# Antibody Fv variants against sirohydrochlorin cobaltochelatase

The target was sirohydrochlorin cobaltochelatase from Planctomycetota. Its site consisted of a glutamate-bearing loop and neighboring helices, offering both charged and nonpolar surfaces.

Target sequence: MSAAILLIAHGSRRPAANQDLVQLAVMLRPKVPGKIVEVAYLELAEPTIPEGLEKCRQSGAREIDMLPWFLSAGSHVTDDLSRFRDQFASEHPGLTVTLRPPVGLHPLMTDILLARLGERL

Starting Fv: VH: QVQLVQSGAEVKKPGASVKVSCKAFGYTFTDYAIHWVRQAPGQGLEWVGWIFSNDGFTNYAQKFQGRVTMTRDTSISTAYMELSRLRSDDTAVYYCARKEQFYAYWDIWGQGTMVTVSS VL: DIQMTQSPSSVSASVGDRVTIACRASESIRSFLNWYQQRPGKAPQLLIYAADNLQSGVPSRFSGSGSGTDFTLTINSLQPEDFATYYCQQQFSPTKTFGGGTKLEIK

Backbone model:
Amino acid sequence: MSAAILLIAHGSRRPAANQDLVQLAVMLRPKVPGKIVEVAYLELAEPTIPEGLEKCRQSGAREIDMLPWFLSAGSHVTDDLSRFRDQFASEHPGLTVTLRPPVGLHPLMTDILLARLGERL
Amino acid sequence: QVQLVQSGAEVKKPGASVKVSCKAFGYTFTDYAIHWVRQAPGQGLEWVGWIFSNDGFTNYAQKFQGRVTMTRDTSISTAYMELSRLRSDDTAVYYCARKEQFYAYWDIWGQGTMVTVSS
Amino acid sequence: DIQMTQSPSSVSASVGDRVTIACRASESIRSFLNWYQQRPGKAPQLLIYAADNLQSGVPSRFSGSGSGTDFTLTINSLQPEDFATYYCQQQFSPTKTFGGGTKLEIK
């Protein structure tokens, strides 16, 4: 049974910002061997969230985790992501689609901040 | 110069198949998708499907599911669309178009390939 | 597939007029709507992406608006080169669809 992770960013008019999510997927794949890892964007960029979900499904996933790469998500963004989850699940009975919490307010974030303190731009 | 160059016009009989090629120049072919759009004489635009050049993933319009196959050859930067069991209402100009890398639009179009299906 | 309905199917107008073309999606496509212009015998050309973003080189007399299901293309002060067919097109779903087109004719 295949599982997938759909990494989700907001989307940006700056291609370099969108590329960061692609590189994050590259970094994540070796840490989750056997899982499908795809990317999607909420706004402005493709793949759109429906496209990313469909790619996960076509790749053989029966379980899809939507993992938002946001520092925080307001209620309207969370509501939008929930609607994408629910619509895709209703279109494909038998799939499990789960919306995970965003990255931002995680205890490991303090480790990232401390690491950044030692780096220069 | 970034461009897409398509194969020449085709005349086919009903029931035959046609395979149209779309060769990419001036960019990294495997970073982009190729979409196929057709237009019957005097009619509007109709999306046929797309292929991601990197991994070969495809999506087809429902109308063409089962009759169209899209492929690519990354060694020569070329995408293909094959339409089988042709009928007279498949007579159209077939365009390939490159999707912009991140943004949801098609920025470069091929010149079009006229496919005529007649008995 | 998401259905895209354009209206009107044709419009007659004069140079200098303001024209508005409507496009409706059968379900929300958020802001993933494009407008294309096609002159006779030519491939379509992108005018507007993501509902309201002008493509580079497109004159500022073109504008787009809308989100969700209802979208408009507006052409202020029509020029002779603007007489063409205009298509909306959604890029939101895995399967893409065009509107039926709006032919803009000289009056």

All structures and outcomes here were computer predictions, and none was measured at the bench. Numbering runs sequentially along each chain, not by an antibody scheme. Antibody residues are marked heavy or light, and unmarked residues belong to the target. Each mutant was made from and compared with the best design so far, called the parent sequence.

## Heavy T58R and light K96V

Heavy Thr58 grazed Gln58, while light Lys96, in CDR-L3, formed salt bridges with Glu46 and Glu51. Computed binding went down sharply, and the parent sequence stayed. The mutant could not be placed reliably on the target. Valine cannot pair with glutamate, a likely cost, although the added arginine may also have mattered.

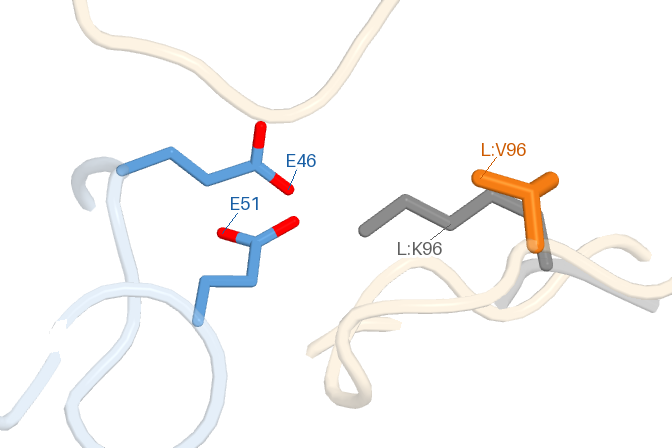
Light K96V beside target Glu46 and Glu51, with the old side chain gray, the new one orange and target residues blue. Dashes in these pictures mark polar contacts in a single prediction; the description keeps to bonds found in a majority of the models.

## Heavy F102S and light F92V

Heavy Phe102, in CDR-H3, lay against Pro15, Asn18 and Gln19, and light Phe92, in CDR-L3, against Pro50 and Phe84. The pair of changes was predicted to diminish binding greatly. No dependable complex emerged, perhaps because removing both rings left two patches poorly covered.

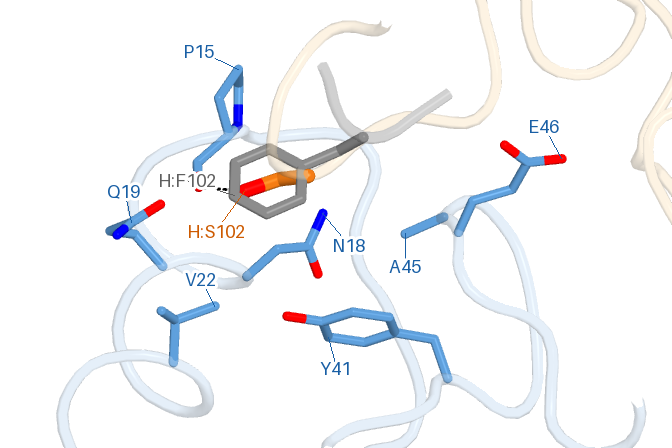
Heavy F102S with target Pro15, Asn18, Gln19 and Glu46.

## Heavy F52D/F57Y

In CDR-H2, heavy Phe52 brushed Lys55, and heavy Phe57 rested on Lys55 and Gln58. This mutant outperformed in silico and became the parent sequence.

Both new residues kept the old contacts. Elsewhere, light Arg30 gained packing with Leu42 and light Gln91 with Glu46, while heavy Tyr103 lost a hydrogen bond to the Arg14 backbone. Aspartate may have suited the nearby lysine, but the contacts gave no clear explanation.

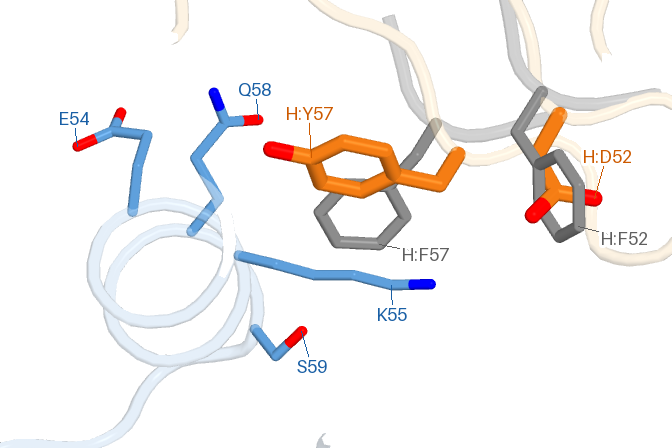
Heavy F52D/F57Y near target Lys55 and Gln58.

## Heavy Y57W/Y103A and light F32P

Heavy Tyr57 covered Lys55 and Gln58. Heavy Tyr103, in CDR-H3, hydrogen-bonded to Asn18 and the backbone of Ser12 and Arg13, and light Phe32, in CDR-L1, met Glu43, Leu44 and Thr48. The modelled interaction got much weaker, leaving the geometry uncertain. Proline may have distorted CDR-L1, but the three effects could not be separated.

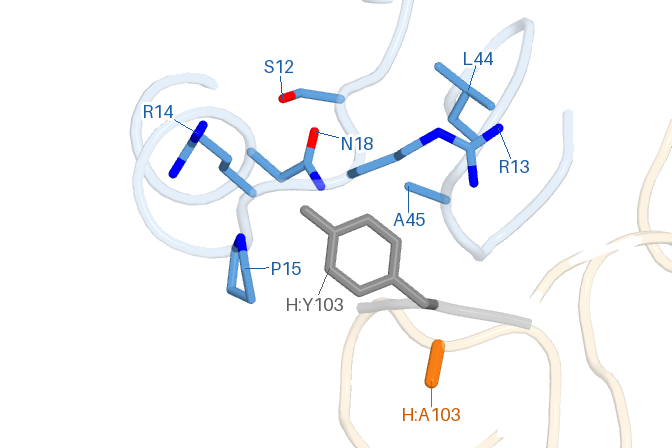
Heavy Y103A among target Ser12, Arg13, Asn18 and Leu44.

## Heavy D55S/Y103S

Heavy Asp55, in CDR-H2, paired with Lys55, and heavy Tyr103 supplemented its hydrogen bonds by leaning on Arg13, Leu44 and Ala45. Computed binding was essentially unchanged, so the parent sequence was retained.

Heavy Ser55 made no lasting contact, heavy Ser103 only skimmed Glu46, and light Phe32 lost Leu44. Apparently neither old side chain was essential. Polar contacts can contribute little when they merely replace interactions with water.

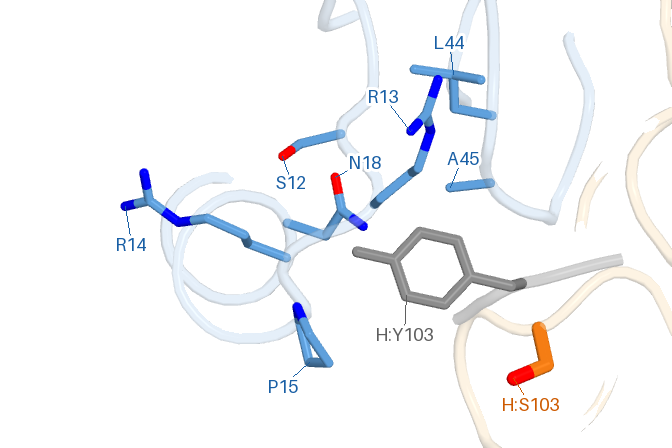
Heavy Y103S with target Arg13, Asn18, Leu44 and Ala45.

## Heavy K99N/F102Y and light R30Y

Heavy Lys99, in CDR-H3, formed a salt bridge with Glu46, as light Arg30, in CDR-L1, did with Glu43 and Asp80. Heavy Phe102 sat against Pro15, Asn18, Gln19 and Val22. These changes were expected to hurt binding badly, and no trustworthy structure resulted. Losing two positive charges facing acidic residues was a plausible cause, though the new hydroxyl on heavy Tyr102 might also have fitted poorly.

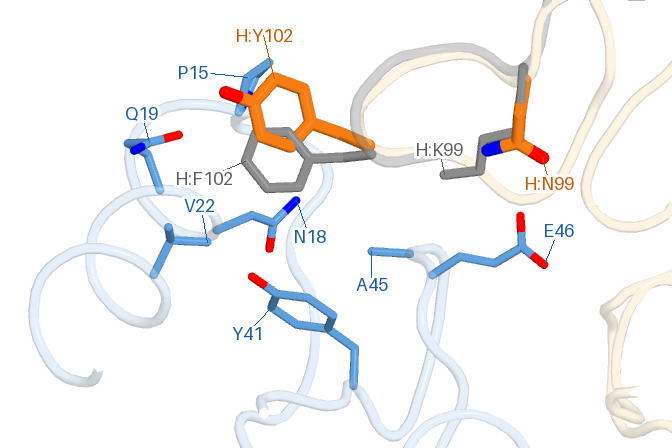
Heavy K99N/F102Y overlaid on the parent's pose, near target Pro15, Val22 and Glu46.

## Heavy T58V and light K96Y

Heavy Thr58 lay at the fringe by Gln58, whereas light Lys96 bridged Glu46 and Glu51. The mutant underperformed severely in silico, and its placement was unresolved. With different substitutes at the same positions giving the same result, the missing lysine charge seemed the likeliest reason.

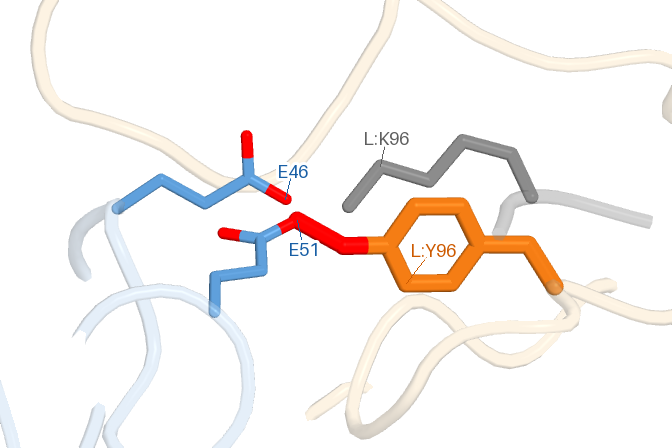
Light K96Y beside target Glu46 and Glu51.

## Heavy D55I and light F92Y

Heavy Asp55 paired with Lys55. Light Phe92 made a backbone hydrogen bond to Thr48 and nestled against Thr48, Pro50 and Phe84. Computed binding fell steeply, with no reliable arrangement to inspect. Since serine had been tolerated at heavy position 55, the lost salt bridge alone seemed insufficient. The branched isoleucine or the tyrosine hydroxyl may have been hard to accommodate.

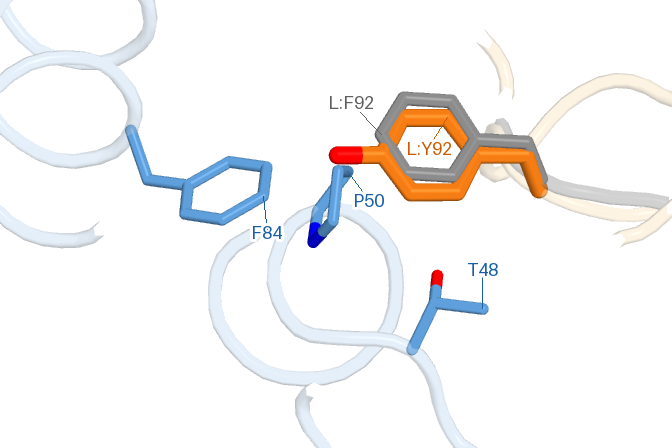
Light F92Y with target Thr48, Pro50 and Phe84.

## Heavy T58L and light F32L

Heavy Thr58 made only glancing contact with Gln58, while light Phe32 lay across Glu43, Leu44 and Thr48. The two leucines were predicted to diminish binding substantially, and the bound orientation was uncertain. A flat ring may suit this target loop best, although a structural role for heavy Thr58 could not be excluded.

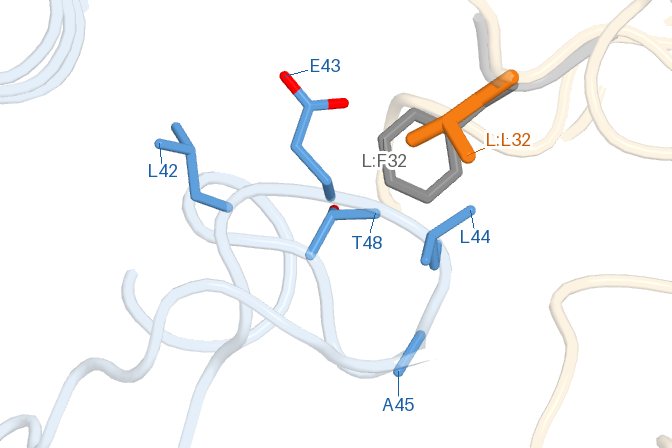
Light F32L overlaid on the parent's pose, near target Glu43, Leu44 and Thr48.

## Heavy Y57D and light N53D

Heavy Tyr57 rested on Lys55 and Gln58, and light Asn53, in CDR-L2, hydrogen-bonded to Arg13. The modelled interaction got stronger, and both changes entered the parent sequence.

Light Asp53 now formed a salt bridge with Arg13. Heavy Asp57 formed one with Lys55, but heavy Asp55 lost its own. Because Lys55 simply exchanged partners, the charge pair at Arg13 was the more likely source of the gain, though it was not tested alone.

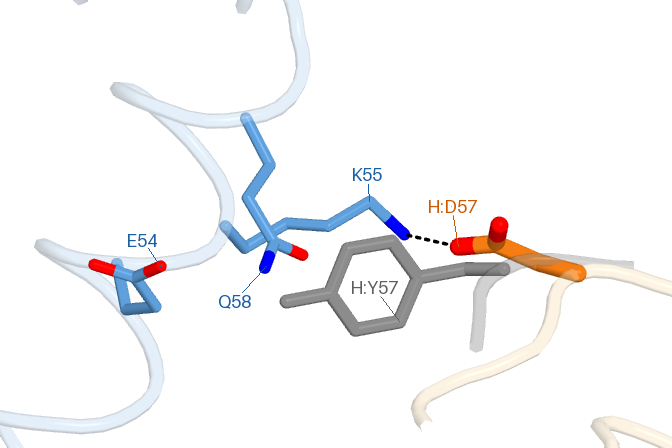
Heavy Y57D near target Glu54, Lys55 and Gln58.

## Heavy D57Y/Y103Q/A104L

Heavy Asp57 paired with Lys55, heavy Tyr103 reached Ser12, Arg13, Asn18, Leu44 and Ala45, and its neighbor heavy Ala104 touched Glu46. The combination was predicted to boost binding and became the parent sequence.

Heavy Tyr57 again covered Lys55 and Gln58, and heavy Asp55 recovered its salt bridge. Heavy Gln103 scarcely reached Glu46, but heavy Leu104 spread across Leu44, Ala45 and Glu46. Heavy Phe102 gained Val22, while light Phe32 lost Leu44. The leucine plausibly took over the nonpolar packing of heavy Tyr103, although credit belonged to the three changes together.

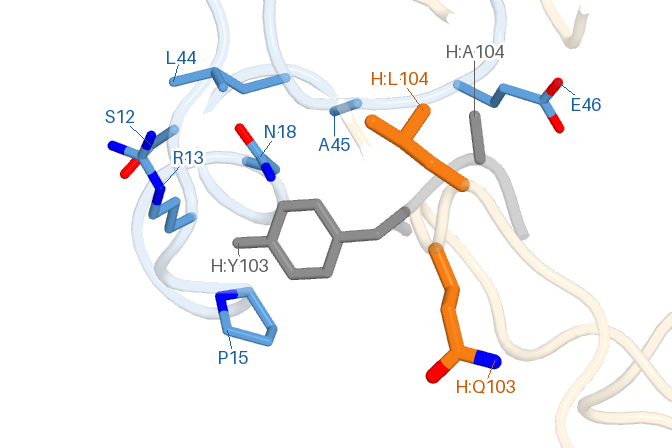
Heavy Y103Q/A104L with target Arg13, Leu44, Ala45 and Glu46.

## Heavy N59D/Q101H

Both old residues were peripheral: heavy Asn59, in CDR-H2, brushed Glu54 and Gln58, and heavy Gln101, in CDR-H3, brushed Gln19 and Val22. Computed binding went far down.

Heavy Asp59 and heavy Tyr57 gained hydrogen bonds to Gln58, and heavy His101 just reached Val22. However, the new aspartate sat close to Glu54, so repulsion between carboxylates probably outweighed the added bonds.

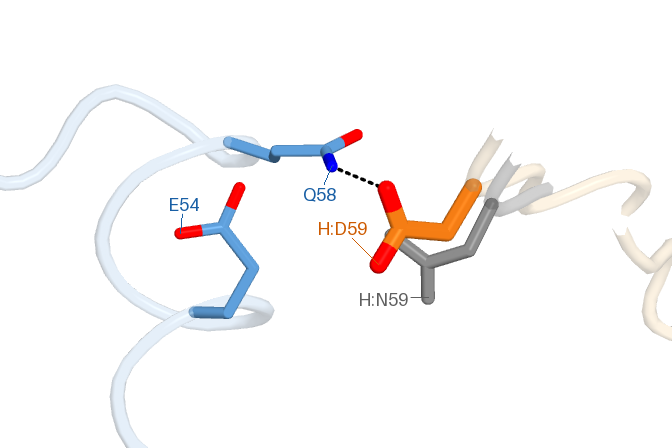
Heavy N59D beside target Glu54 and Gln58.

## Light R30I/F92L

Light Arg30 bridged Glu43 and Asp80 and leaned on Leu42, while light Phe92 covered Pro50 and Phe84. This mutant underperformed in silico by a wide margin.

Light Leu92 preserved those packing partners and the backbone hydrogen bond to Thr48, but light Ile30 touched only Phe84. The lost salt bridges offered the simplest explanation, with a possible further cost from removing the ring.

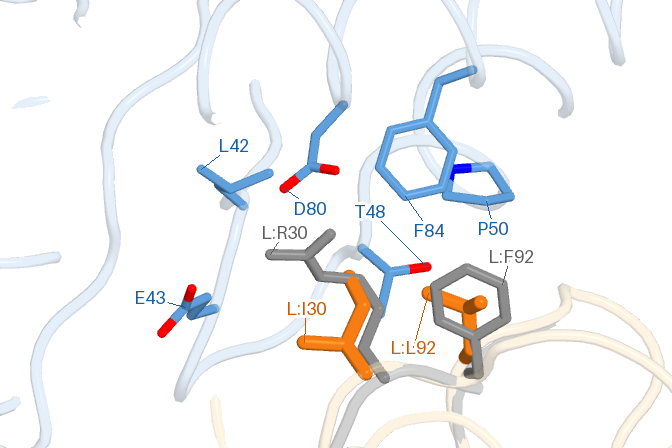
Light R30I/F92L with target Glu43, Pro50, Asp80 and Phe84.

## Heavy F102G and light F92I

Heavy Phe102 contacted Pro15, Asn18, Gln19, Val22 and Tyr41, and light Phe92 lay on Pro50 and Phe84. The modelled interaction became far weaker.

Heavy Gly102 retained only a backbone-to-backbone hydrogen bond with Glu46, whereas light Ile92 kept its predecessor's contacts. This pointed toward the missing CDR-H3 ring, perhaps compounded by the flexibility of glycine.

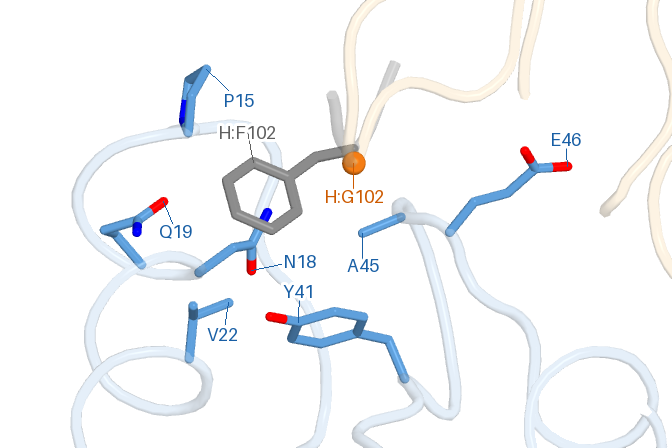
Heavy F102G among target Pro15, Asn18, Gln19, Val22 and Tyr41.

## Light S93L/K96A

In CDR-L3, light Ser93 grazed Glu51, and light Lys96 paired with Glu46 and Glu51. The changes were expected to hurt binding greatly, and no credible complex was obtained. Heavy Thr58 was intact this time, which strengthened the case that the lysine mattered.

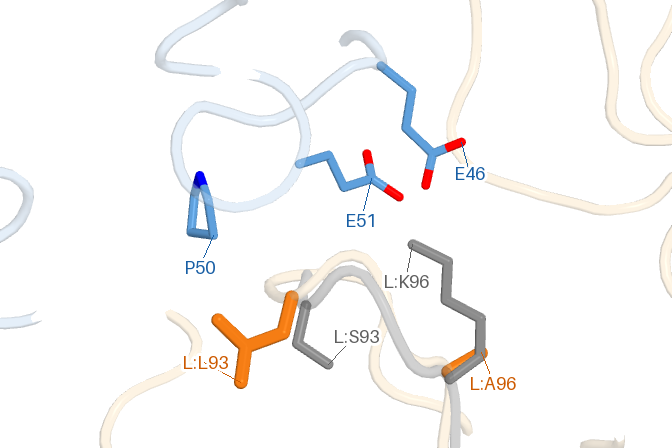
Light S93L/K96A overlaid on the parent's pose, near target Glu46, Pro50 and Glu51.

## Heavy N59H and light Q91Y/K96Y

Heavy Asn59 skirted Glu54 and Gln58. Light Gln91 lay against Glu46 and hydrogen-bonded to it, while light Lys96 bridged Glu46 and Glu51. Computed binding dropped heavily, and the new contacts could not be assigned. Two bulky rings may have crowded Glu46 while depriving it of a countercharge.

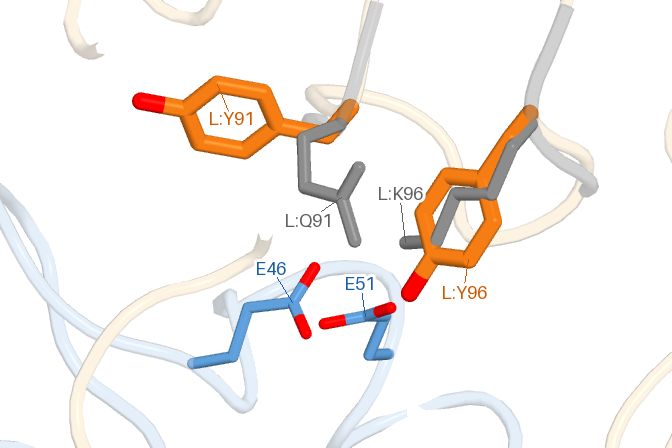
Light Q91Y/K96Y overlaid on the parent's pose, beside target Glu46 and Glu51.

## The resulting design and what the target favors

The best design came from the heavy D57Y/Y103Q/A104L mutant. It differed from the start by heavy F52D/F57Y/Y103Q/A104L and light N53D, far outperformed it in silico, and had a confidently predicted interface.

Final Fv: VH: QVQLVQSGAEVKKPGASVKVSCKAFGYTFTDYAIHWVRQAPGQGLEWVGWIDSNDGYTNYAQKFQGRVTMTRDTSISTAYMELSRLRSDDTAVYYCARKEQFQLYWDIWGQGTMVTVSS VL: DIQMTQSPSSVSASVGDRVTIACRASESIRSFLNWYQQRPGKAPQLLIYAADDLQSGVPSRFSGSGSGTDFTLTINSLQPEDFATYYCQQQFSPTKTFGGGTKLEIK

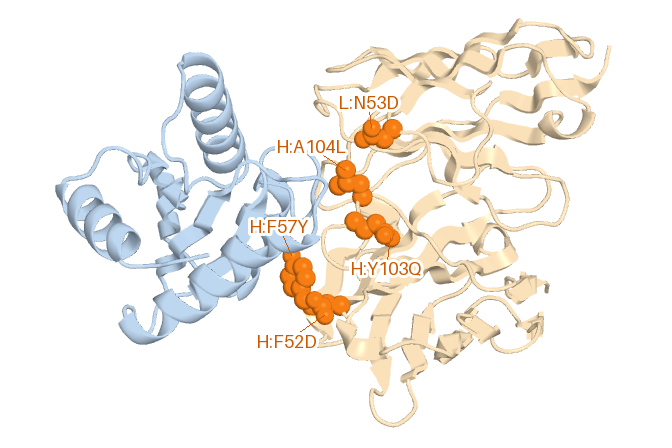
The whole final complex, with the target pale blue, the antibody pale orange and side chains differing from the start as orange spheres.

The predictions favored matching the site's charges. Heavy Lys99 faced Glu46, light Lys96 faced Glu46 and Glu51, and light Arg30 faced Glu43 and Asp80. The target's basic residues were met by aspartates: light Asp53 at Arg13, and the apparently dispensable heavy Asp55 at Lys55.

They also favored rings for packing, with heavy Phe102 on the Pro15 to Val22 helix, light Phe32 on Glu43 and Thr48, and light Phe92 on Pro50 and Phe84. In the best design heavy Tyr57 covered Lys55 and Gln58, and aliphatic heavy Leu104 covered Leu44 and Ala45, while heavy position 103 needed no ring.

Because changes always came in combination, these individual roles remained inferences. On balance, the predictions argued against removing the positive charges, replacing the three phenylalanines, or placing an acid at heavy position 59 beside Glu54.